# Fitting a nanobody to a bacterial cupin domain, mutation by mutation

The surface covered by this nanobody was a patch of strands, bordered by a short helical stretch and by loops that included the end of the target chain. It mixed aromatic and aliphatic side chains with polar and charged ones, and belonged to a bacterial (S)-ureidoglycine aminohydrolase cupin domain-containing protein.

Target sequence: MNTLKEWVFFDEQQGDYERYQPAEERRVTGAPVNELWNHYSDPSNQFHAGVWRSEPGCWKVSYSEHEFCQILEGRSIVRDNQGNERELKAGDRFVVPAGFEGEWEVVETCQKIYVIFEPAT

Starting nanobody: QVQLQESGGGLVQAGGSLRLSCTTSGFTFGLYPLSWFRQAPGEEREFVGEIERNGGDTRYADSVKGRFTISRDNAKNTFYLQMNSLKTEDTAVYYCARSADPSASGDRASNYDPWGQGTQVTVSS

Structure prediction before any mutation:
């Protein structure tokens, strides 16, 4: 059970592919198309890891989970509800703690690695 | 591609119980909130309840709270609506739906895409 055969290397298999758009009522600008390739979900469905990509656009976000992100390419701007904003670009690494509400704007087609932890209740 | 299919509908007497299933494919089951809605003839779709992706957090419309329970089985890519103490007012076509994106949730139908085809539940007196 604890061998390298159980390790998940993102470059050795295509993750589970999904394409979607943010819900219409949450879209602020554009018609962003989001894609993800989920490479791993643990048996409890609390831990997920994969790759996410989005075309330009802006939508409202609300995080119920803690999420580590590493931006691989492109540019985004994130904004909270108090007027603060931050540009995100390739190489940036950060964690979004659960409870964040704000906006995510993709300025140039953006791709990131994500690792999600969803707390149990 | 992305598919949701309801089953388990039928005719049941008032006061009885029924369990609906929604079998899914074509997406990462654990990444999306999932919901049940229902639609009586001539009405808009009405929110019934939602289960968060962790499988623990649920939310229900006031009209069904205490009588209906949503659960999910991640190993089978399936989630359920257990309906107890059924009333004639619960008669409707029941739909399952996936949240439009991993971070979306709520009681509005516009928060969800795609949808199942629906299953009829008829509660007789």
């Amino acid at each position: 059970m604890n061998t390298l055969k159980e390790w998940v290397f993102f470059d050795e298999q295509q993750g589970d592919y999904e394409r979607y758009q943010p819900a219409e009522e949450r879209r602020v600008t554009g018609a962003p198309v989001n894609e993800l390739w989920n490479h791993y979900s643990d048996p409890s469905n609390q831990f997920h890891a994969g790759v996410w990509r989005s075309e330009p656009g802006c939508w409202k976000v609300s995080y119920s989970e803690h999420e580590f992100c590493q931006i691989l390419e492109g540019r985004s701007i994130v904004r909270d509800n108090q007027g603060n904003e931050r540009e995100l670009k390739a190489g940036d690494r950060f964690v979004v703690p659960a409870g964040f509400e704000g906006e995510w704007e993709v300025v140039e087609t953006c791709q990131k690695i994500y690792v999600i932890f969803e707390p149990a209740t | 591609q992305v598919q949701l299919q309801e089953s388990g509908g039928g005719l049941v007497q008032a006061g009885g119980s029924l369990r609906l299933s929604c079998t899914t494919s074509g997406f990462t089951f654990g990444l999306y909130p999932l919901s049940w809605f229902r639609q009586a003839p001539g009405e808009e779709r009405e929110f019934v309840g939602e289960i968060e992706r962790n499988g623990g957090d649920t939310r229900y419309a006031d009209s069904v709270k205490g009588r209906f329970t949503i659960s999910r089985d991640n190993a089978k890519n399936t989630f359920y609506l257990q309906m107890n103490s059924l009333k004639t007012e619960d008669t409707a076509v029941y739909y399952c739906a996936r949240s439009a994106d991993p971070s979306a949730s709520g009681d509005r139908a516009s928060n969800y895409d795609p949808w199942g085809q629906g299953t009829q539940v008829t509660v007789s007196s």

All structures and binding effects described here were predicted computationally, not measured. Each trial applied one or more mutations to the running best and was compared with it. Residues are numbered sequentially along each chain, not by an antibody scheme.

## Trial 1: A104I

A104I, in CDR3, made the starting nanobody a poorer predicted binder. Isoleucine replaced a methyl group with a larger, branched hydrophobic side chain. Neither version could be placed reliably on the target, so no contact explained the decline, and alanine stayed.

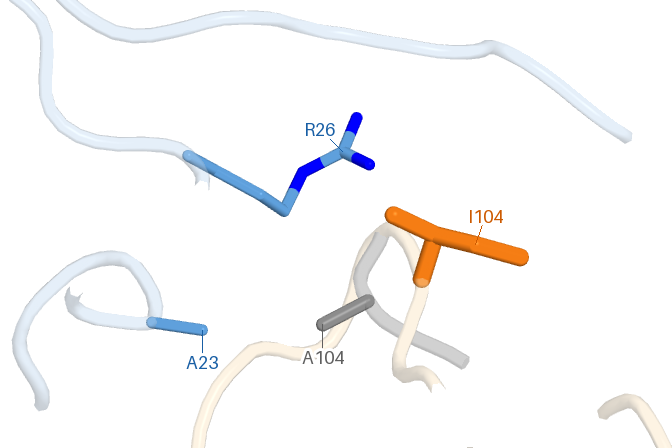
Binder mutation A104I with target A23 and R26, showing the old side chain in gray, the new one in orange and the target residues in blue. Only one of the repeated predictions is pictured each time, with dashes for its possible hydrogen bonds; some don't hold up in repeat predictions, and the text doesn't count them.

## Trial 2: R108Y

R108Y, also in CDR3, was predicted to be tolerated, with no real gain or loss. It exchanged a flexible, positive side chain for a neutral aromatic one. The binding geometry remained uncertain, and the mutation was not kept.

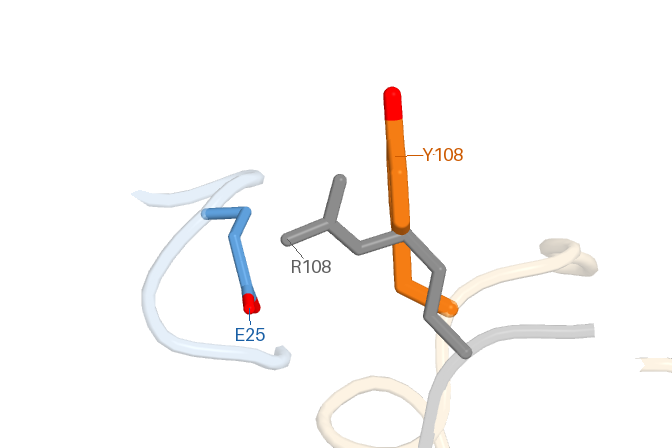
Binder mutation R108Y with target E25.

## Trial 3: D101L

The CDR3 mutation D101L was expected to hurt binding. Leucine has roughly the branched shape of aspartate but lacks its charge and side-chain hydrogen bonding. Without a dependable model of either complex, the cause remained open. Aspartate was retained.

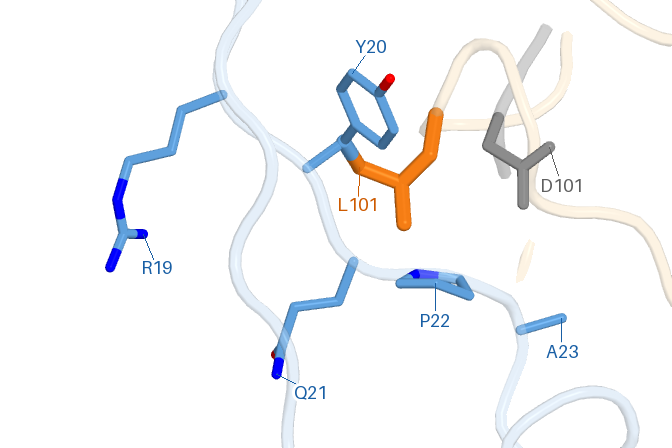
Binder mutation D101L with the target stretch from R19 to A23.

## Trial 4: Y32Q

In CDR1, Y32Q was predicted to be damaging and was dropped. Glutamine could still form hydrogen bonds but offered no aromatic face. The ring may therefore have mattered, although there were no trustworthy contacts to support that inference.

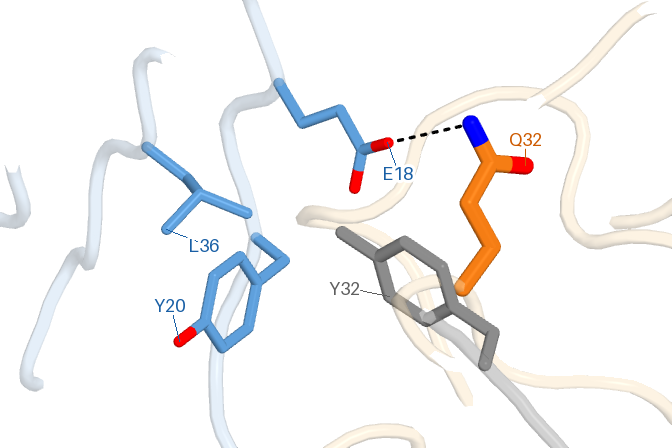
Binder mutation Y32Q with target E18, Y20 and L36.

## Trial 5: L31Y

L31Y, at the neighboring CDR1 position, gave a poorer predicted binder. Tyrosine is bulkier and more rigid than leucine and may have been harder to accommodate, but the nanobody's placement was too uncertain to tell. Leucine remained.

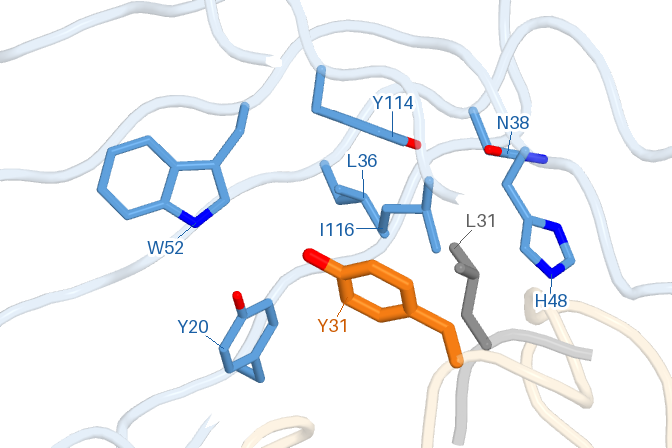
Binder mutation L31Y with target residues including L36, N38, H48 and Y114.

## Trial 6: G30I

G30I was expected to hurt the starting design. It added a branched side chain to CDR1 and restricted the backbone freedom that glycine allows. Neither complex had a reliable geometry from which to read a cause, and the starting sequence remained the running best.

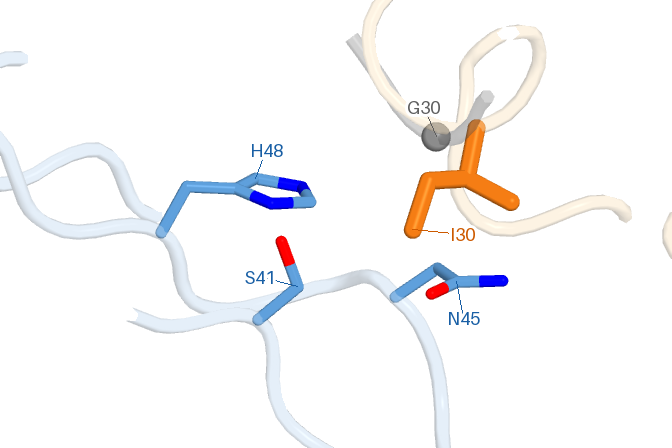
Binder mutation G30I with target S41, N45 and H48.

## Trial 7: R53K+A100I+S105Q

R53K+A100I+S105Q left predicted binding about the same. The set preserved a positive charge in CDR2 and enlarged two small CDR3 residues, without producing a well-defined complex. Each mutation might have been neutral, or their effects might have cancelled. None was carried forward.

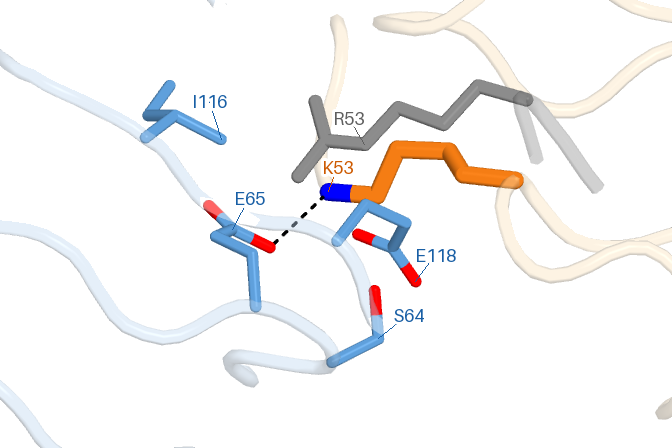
Binder mutation R53K with target S64, E65, I116 and E118.

## Trial 8: E52K

E52K, a charge reversal in CDR2, produced a better predicted binder and became the running best. For the first time, the nanobody could be placed on the target with confidence. Its K52 made only glancing contact with target S64 and E118.

Such light contact suggested an electrostatic benefit. Charges interact without touching closely, so replacing glutamate with lysine near the acidic target E118 could have turned repulsion into attraction.

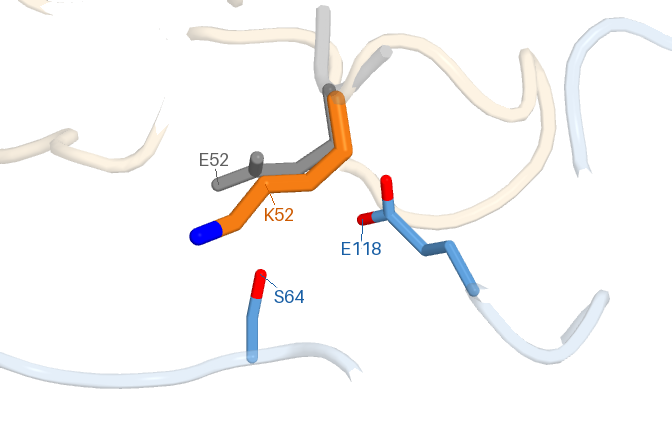
Binder mutation E52K with target S64 and E118.

## Trial 9: G30I+Y32F+D57N

G30I+Y32F+D57N was predicted to be advantageous, and all three mutations joined the running best. In CDR1, G30 had only brushed target N45 and H48, whereas I30 hydrogen-bonded to N45 through its backbone. F32 lost the tyrosine's hydrogen bond to target E18 but still lay against that residue.

In CDR2, N57 kept the aspartate's packing against target T121 and added hydrogen bonds to target E118, T121 and the P119 backbone. A neutral amide plausibly suited this acidic neighborhood because it can donate hydrogen bonds, which a carboxylate cannot.

Elsewhere, binder T28 gained packing against target D16 and E18, as did binder K52 against target E118. Binder L31 lost its packing with target H48, and binder N54 lost contacts with target E118 and P119. No single mutation could take the credit. G30I had been unfavorable alone in the starting design, so it may have been either useful here or offset by its companions.

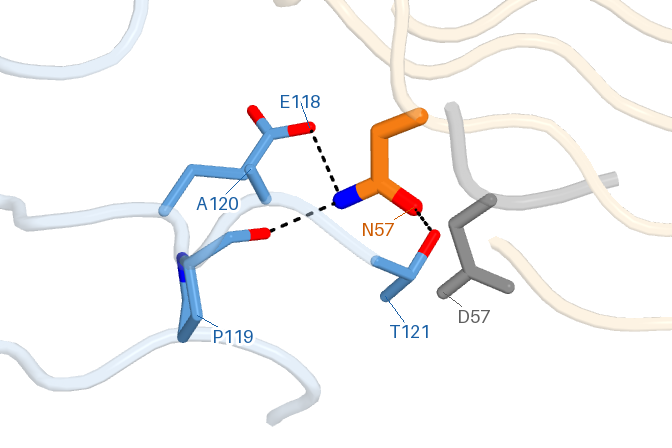
Binder mutation D57N with target E118, P119, A120 and T121.

## Trial 10: S105Y

S105Y, in CDR3, was predicted to be tolerated but brought no advantage. Serine had grazed target S64, and the much larger tyrosine merely grazed target R26 and S64. Binder R108 gained a salt bridge and binder S110 a hydrogen bond, both with target E25, while binder R53 lost its packing against target H48. The ring apparently found little surface to cover, and the running best kept serine.

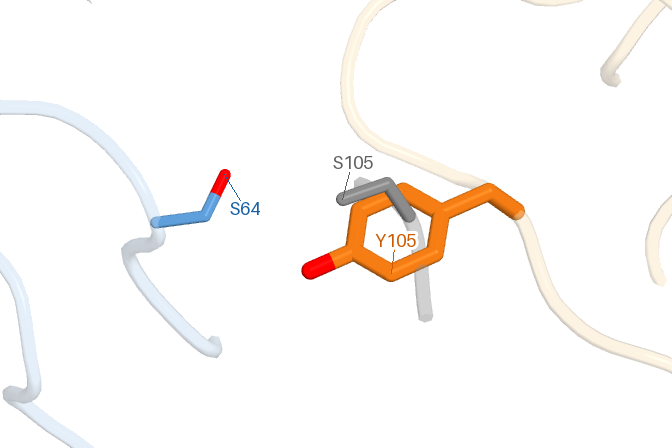
Binder mutation S105Y with target S64.

## Trial 11: N111D

The CDR3 mutation N111D was expected to help and was adopted. Asparagine had scarcely reached target R26, whereas the similarly sized aspartate formed a salt bridge with it, at the price of lying near the negative target E25. Binder R108 also formed a salt bridge with E25, and binder S110 hydrogen-bonded to it.

Meanwhile, target E118 lost its packing with binder K52 and its salt bridge with binder R53, and binder P102 no longer rested on target L36. Since the same R108 and S110 contacts had appeared in trial 10 without a net benefit, the charge pair with target R26 was the likelier source of the gain.

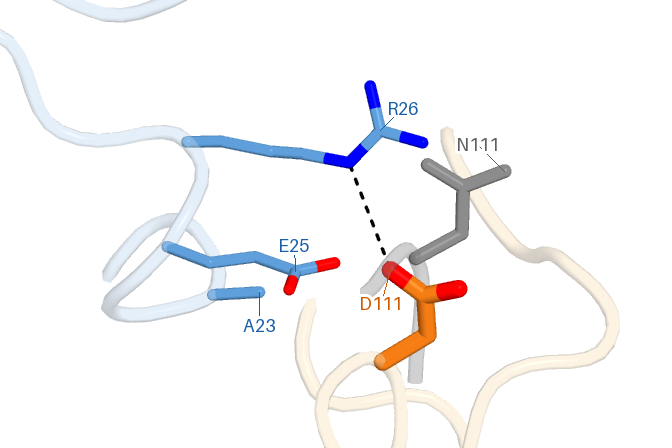
Binder mutation N111D with target A23, E25 and R26.

## Trial 12: T28D+N57K+D101L

T28D+N57K+D101L, which altered every CDR, gave a far poorer predicted binder and was rejected. In the running best, binder T28 had packed against target D16 and E18 and hydrogen-bonded to E18. Binder N57 had hydrogen-bonded to target E118, P119 and T121, and binder D101 had rested against target Y20.

After the mutations, the complex no longer had a dependable geometry. Aspartate may have been repelled by the acidic strand, lysine may have failed to replace the amide's hydrogen bonds, and D101L had already been unfavorable alone. Their shares of the damage could not be separated.

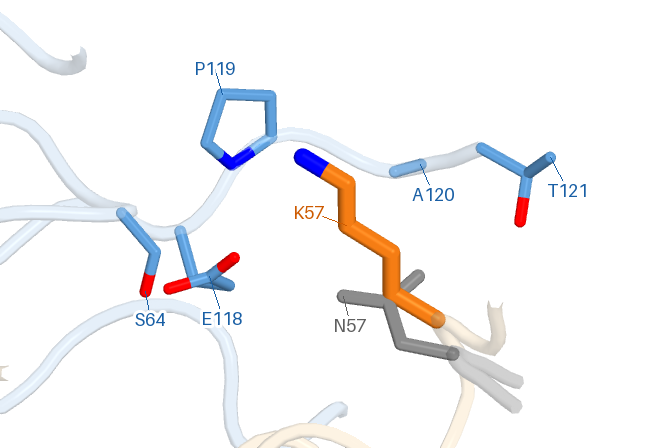
Binder mutation N57K with target S64 and the stretch from E118 to T121.

## Trial 13: K52E

K52E, which restored the original CDR2 glutamate, was predicted to be damaging. Lysine had only skimmed target S64 and E118, but glutamate brought a negative charge close to E118. Together with trial 8, this supported the inference that charge mattered here even when direct contact was sparse. The running best retained lysine.

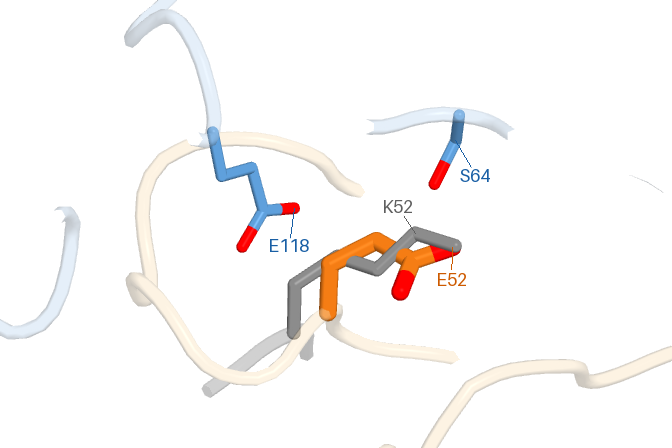
Binder mutation K52E with target S64 and E118.

## Trial 14: T28E+L31F+P102Y

T28E+L31F+P102Y was expected to hurt severely and was discarded. In CDR1, E28 kept a backbone hydrogen bond to target E18 but lost threonine's side-chain bond and packing there, and placed its charge beside target D16. Binder L31 had leaned on target N38, while F31 also reached target L36, H48 and Y114.

In CDR3, Y102 traded proline's contact with target Y20 for packing against target L36, W52, E67 and I116, plus hydrogen bonds to target E67 and K112. Binder F32, K52 and S103 gained packing too, but binder D101 lost its contact with target Y20, and binder R108 and S110 lost their bonds to target E25.

The added aromatic contacts thus did not secure a better prediction. Repulsion at position 28 or disturbance of CDR3 may have outweighed them, though neither explanation was tested alone.

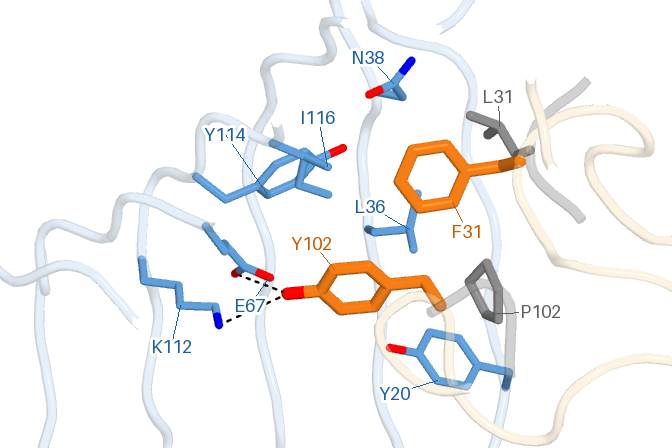
Binder mutations L31F+P102Y with target Y20, L36, N38, E67, K112, Y114 and I116.

## Trial 15: A104I

A104I, applied this time to the running best from trial 11, gave a better predicted binder and was kept. Alanine had made no consistent target contact, whereas isoleucine settled against target R26 and S62. Binder I30 gained packing with target N45, binder S103 did so with target Y63, and binder K52 hydrogen-bonded to target S64. The salt bridge between binder R108 and target E25 was lost.

The same mutation had been unfavorable in trial 1. Plausibly, the intervening mutations had positioned CDR3 so that a larger hydrophobic side chain could reach useful surface, such as the aliphatic stem of an arginine.

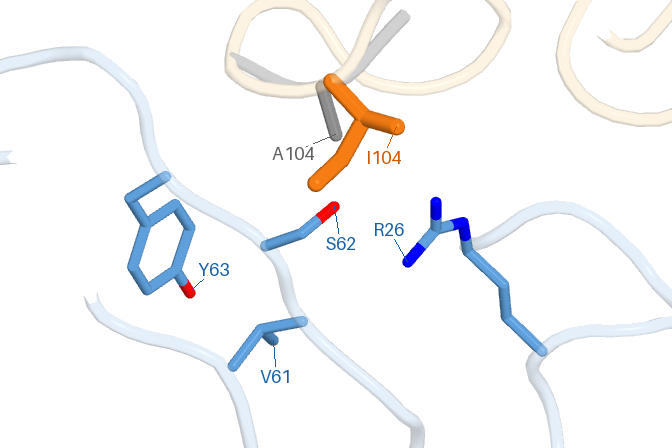
Binder mutation A104I with target R26, V61, S62 and Y63.

## The final design and what the target favors

The overall best carried G30I+Y32F+E52K+D57N+A104I+N111D. It was a far better predicted binder than the start and had a confidently modelled interface.

Final nanobody: QVQLQESGGGLVQAGGSLRLSCTTSGFTFILFPLSWFRQAPGEEREFVGEIKRNGGNTRYADSVKGRFTISRDNAKNTFYLQMNSLKTEDTAVYYCARSADPSISGDRASDYDPWGQGTQVTVSS

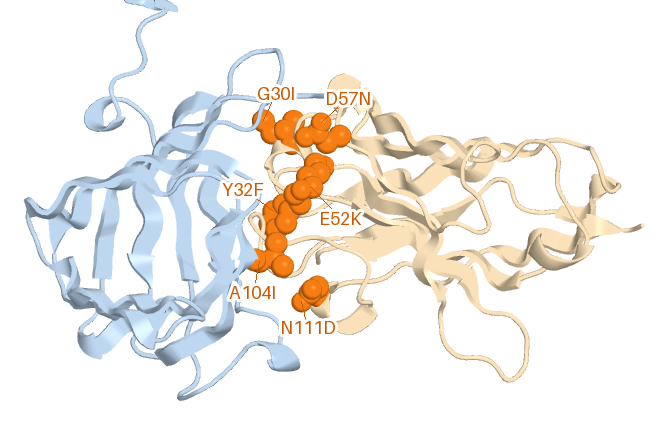
The final complex, with the target in pale blue, the binder in pale orange and side chains that differ from the start as orange spheres.

In CDR1, the predictions favor a small, neutral hydrogen-bonding residue, T28, against target D16 and E18. Hydrophobic I30 and L31 meet target N45 and N38, respectively, and an aromatic ring at binder position 32 covers target E18.

In CDR2, they favor positive K52 near target S64 and E118, and the amide of N57 along target P119 to T121. Like I30 and F32, N57 was supported only as part of a group. Unchanged binder R53 pairs with target E65, while binder N54 contacts target Q46, E118 and A120.

In CDR3, they favor negative D111 opposite target R26 and, once the rest of the interface is established, hydrophobic I104 against target R26 and S62. Binder D101 and P102 rest on target Y20, while binder A100, S103 and S110 meet target A23, Y63 and E25, respectively.

The predictions argue against glutamate at binder position 52 and, in the starting background, tyrosine at 31, glutamine at 32 and leucine at 101. With less certainty, since the mutations came in groups, they also discourage acidic residues at 28, lysine at 57 and bulky rings at 31 and 102 together.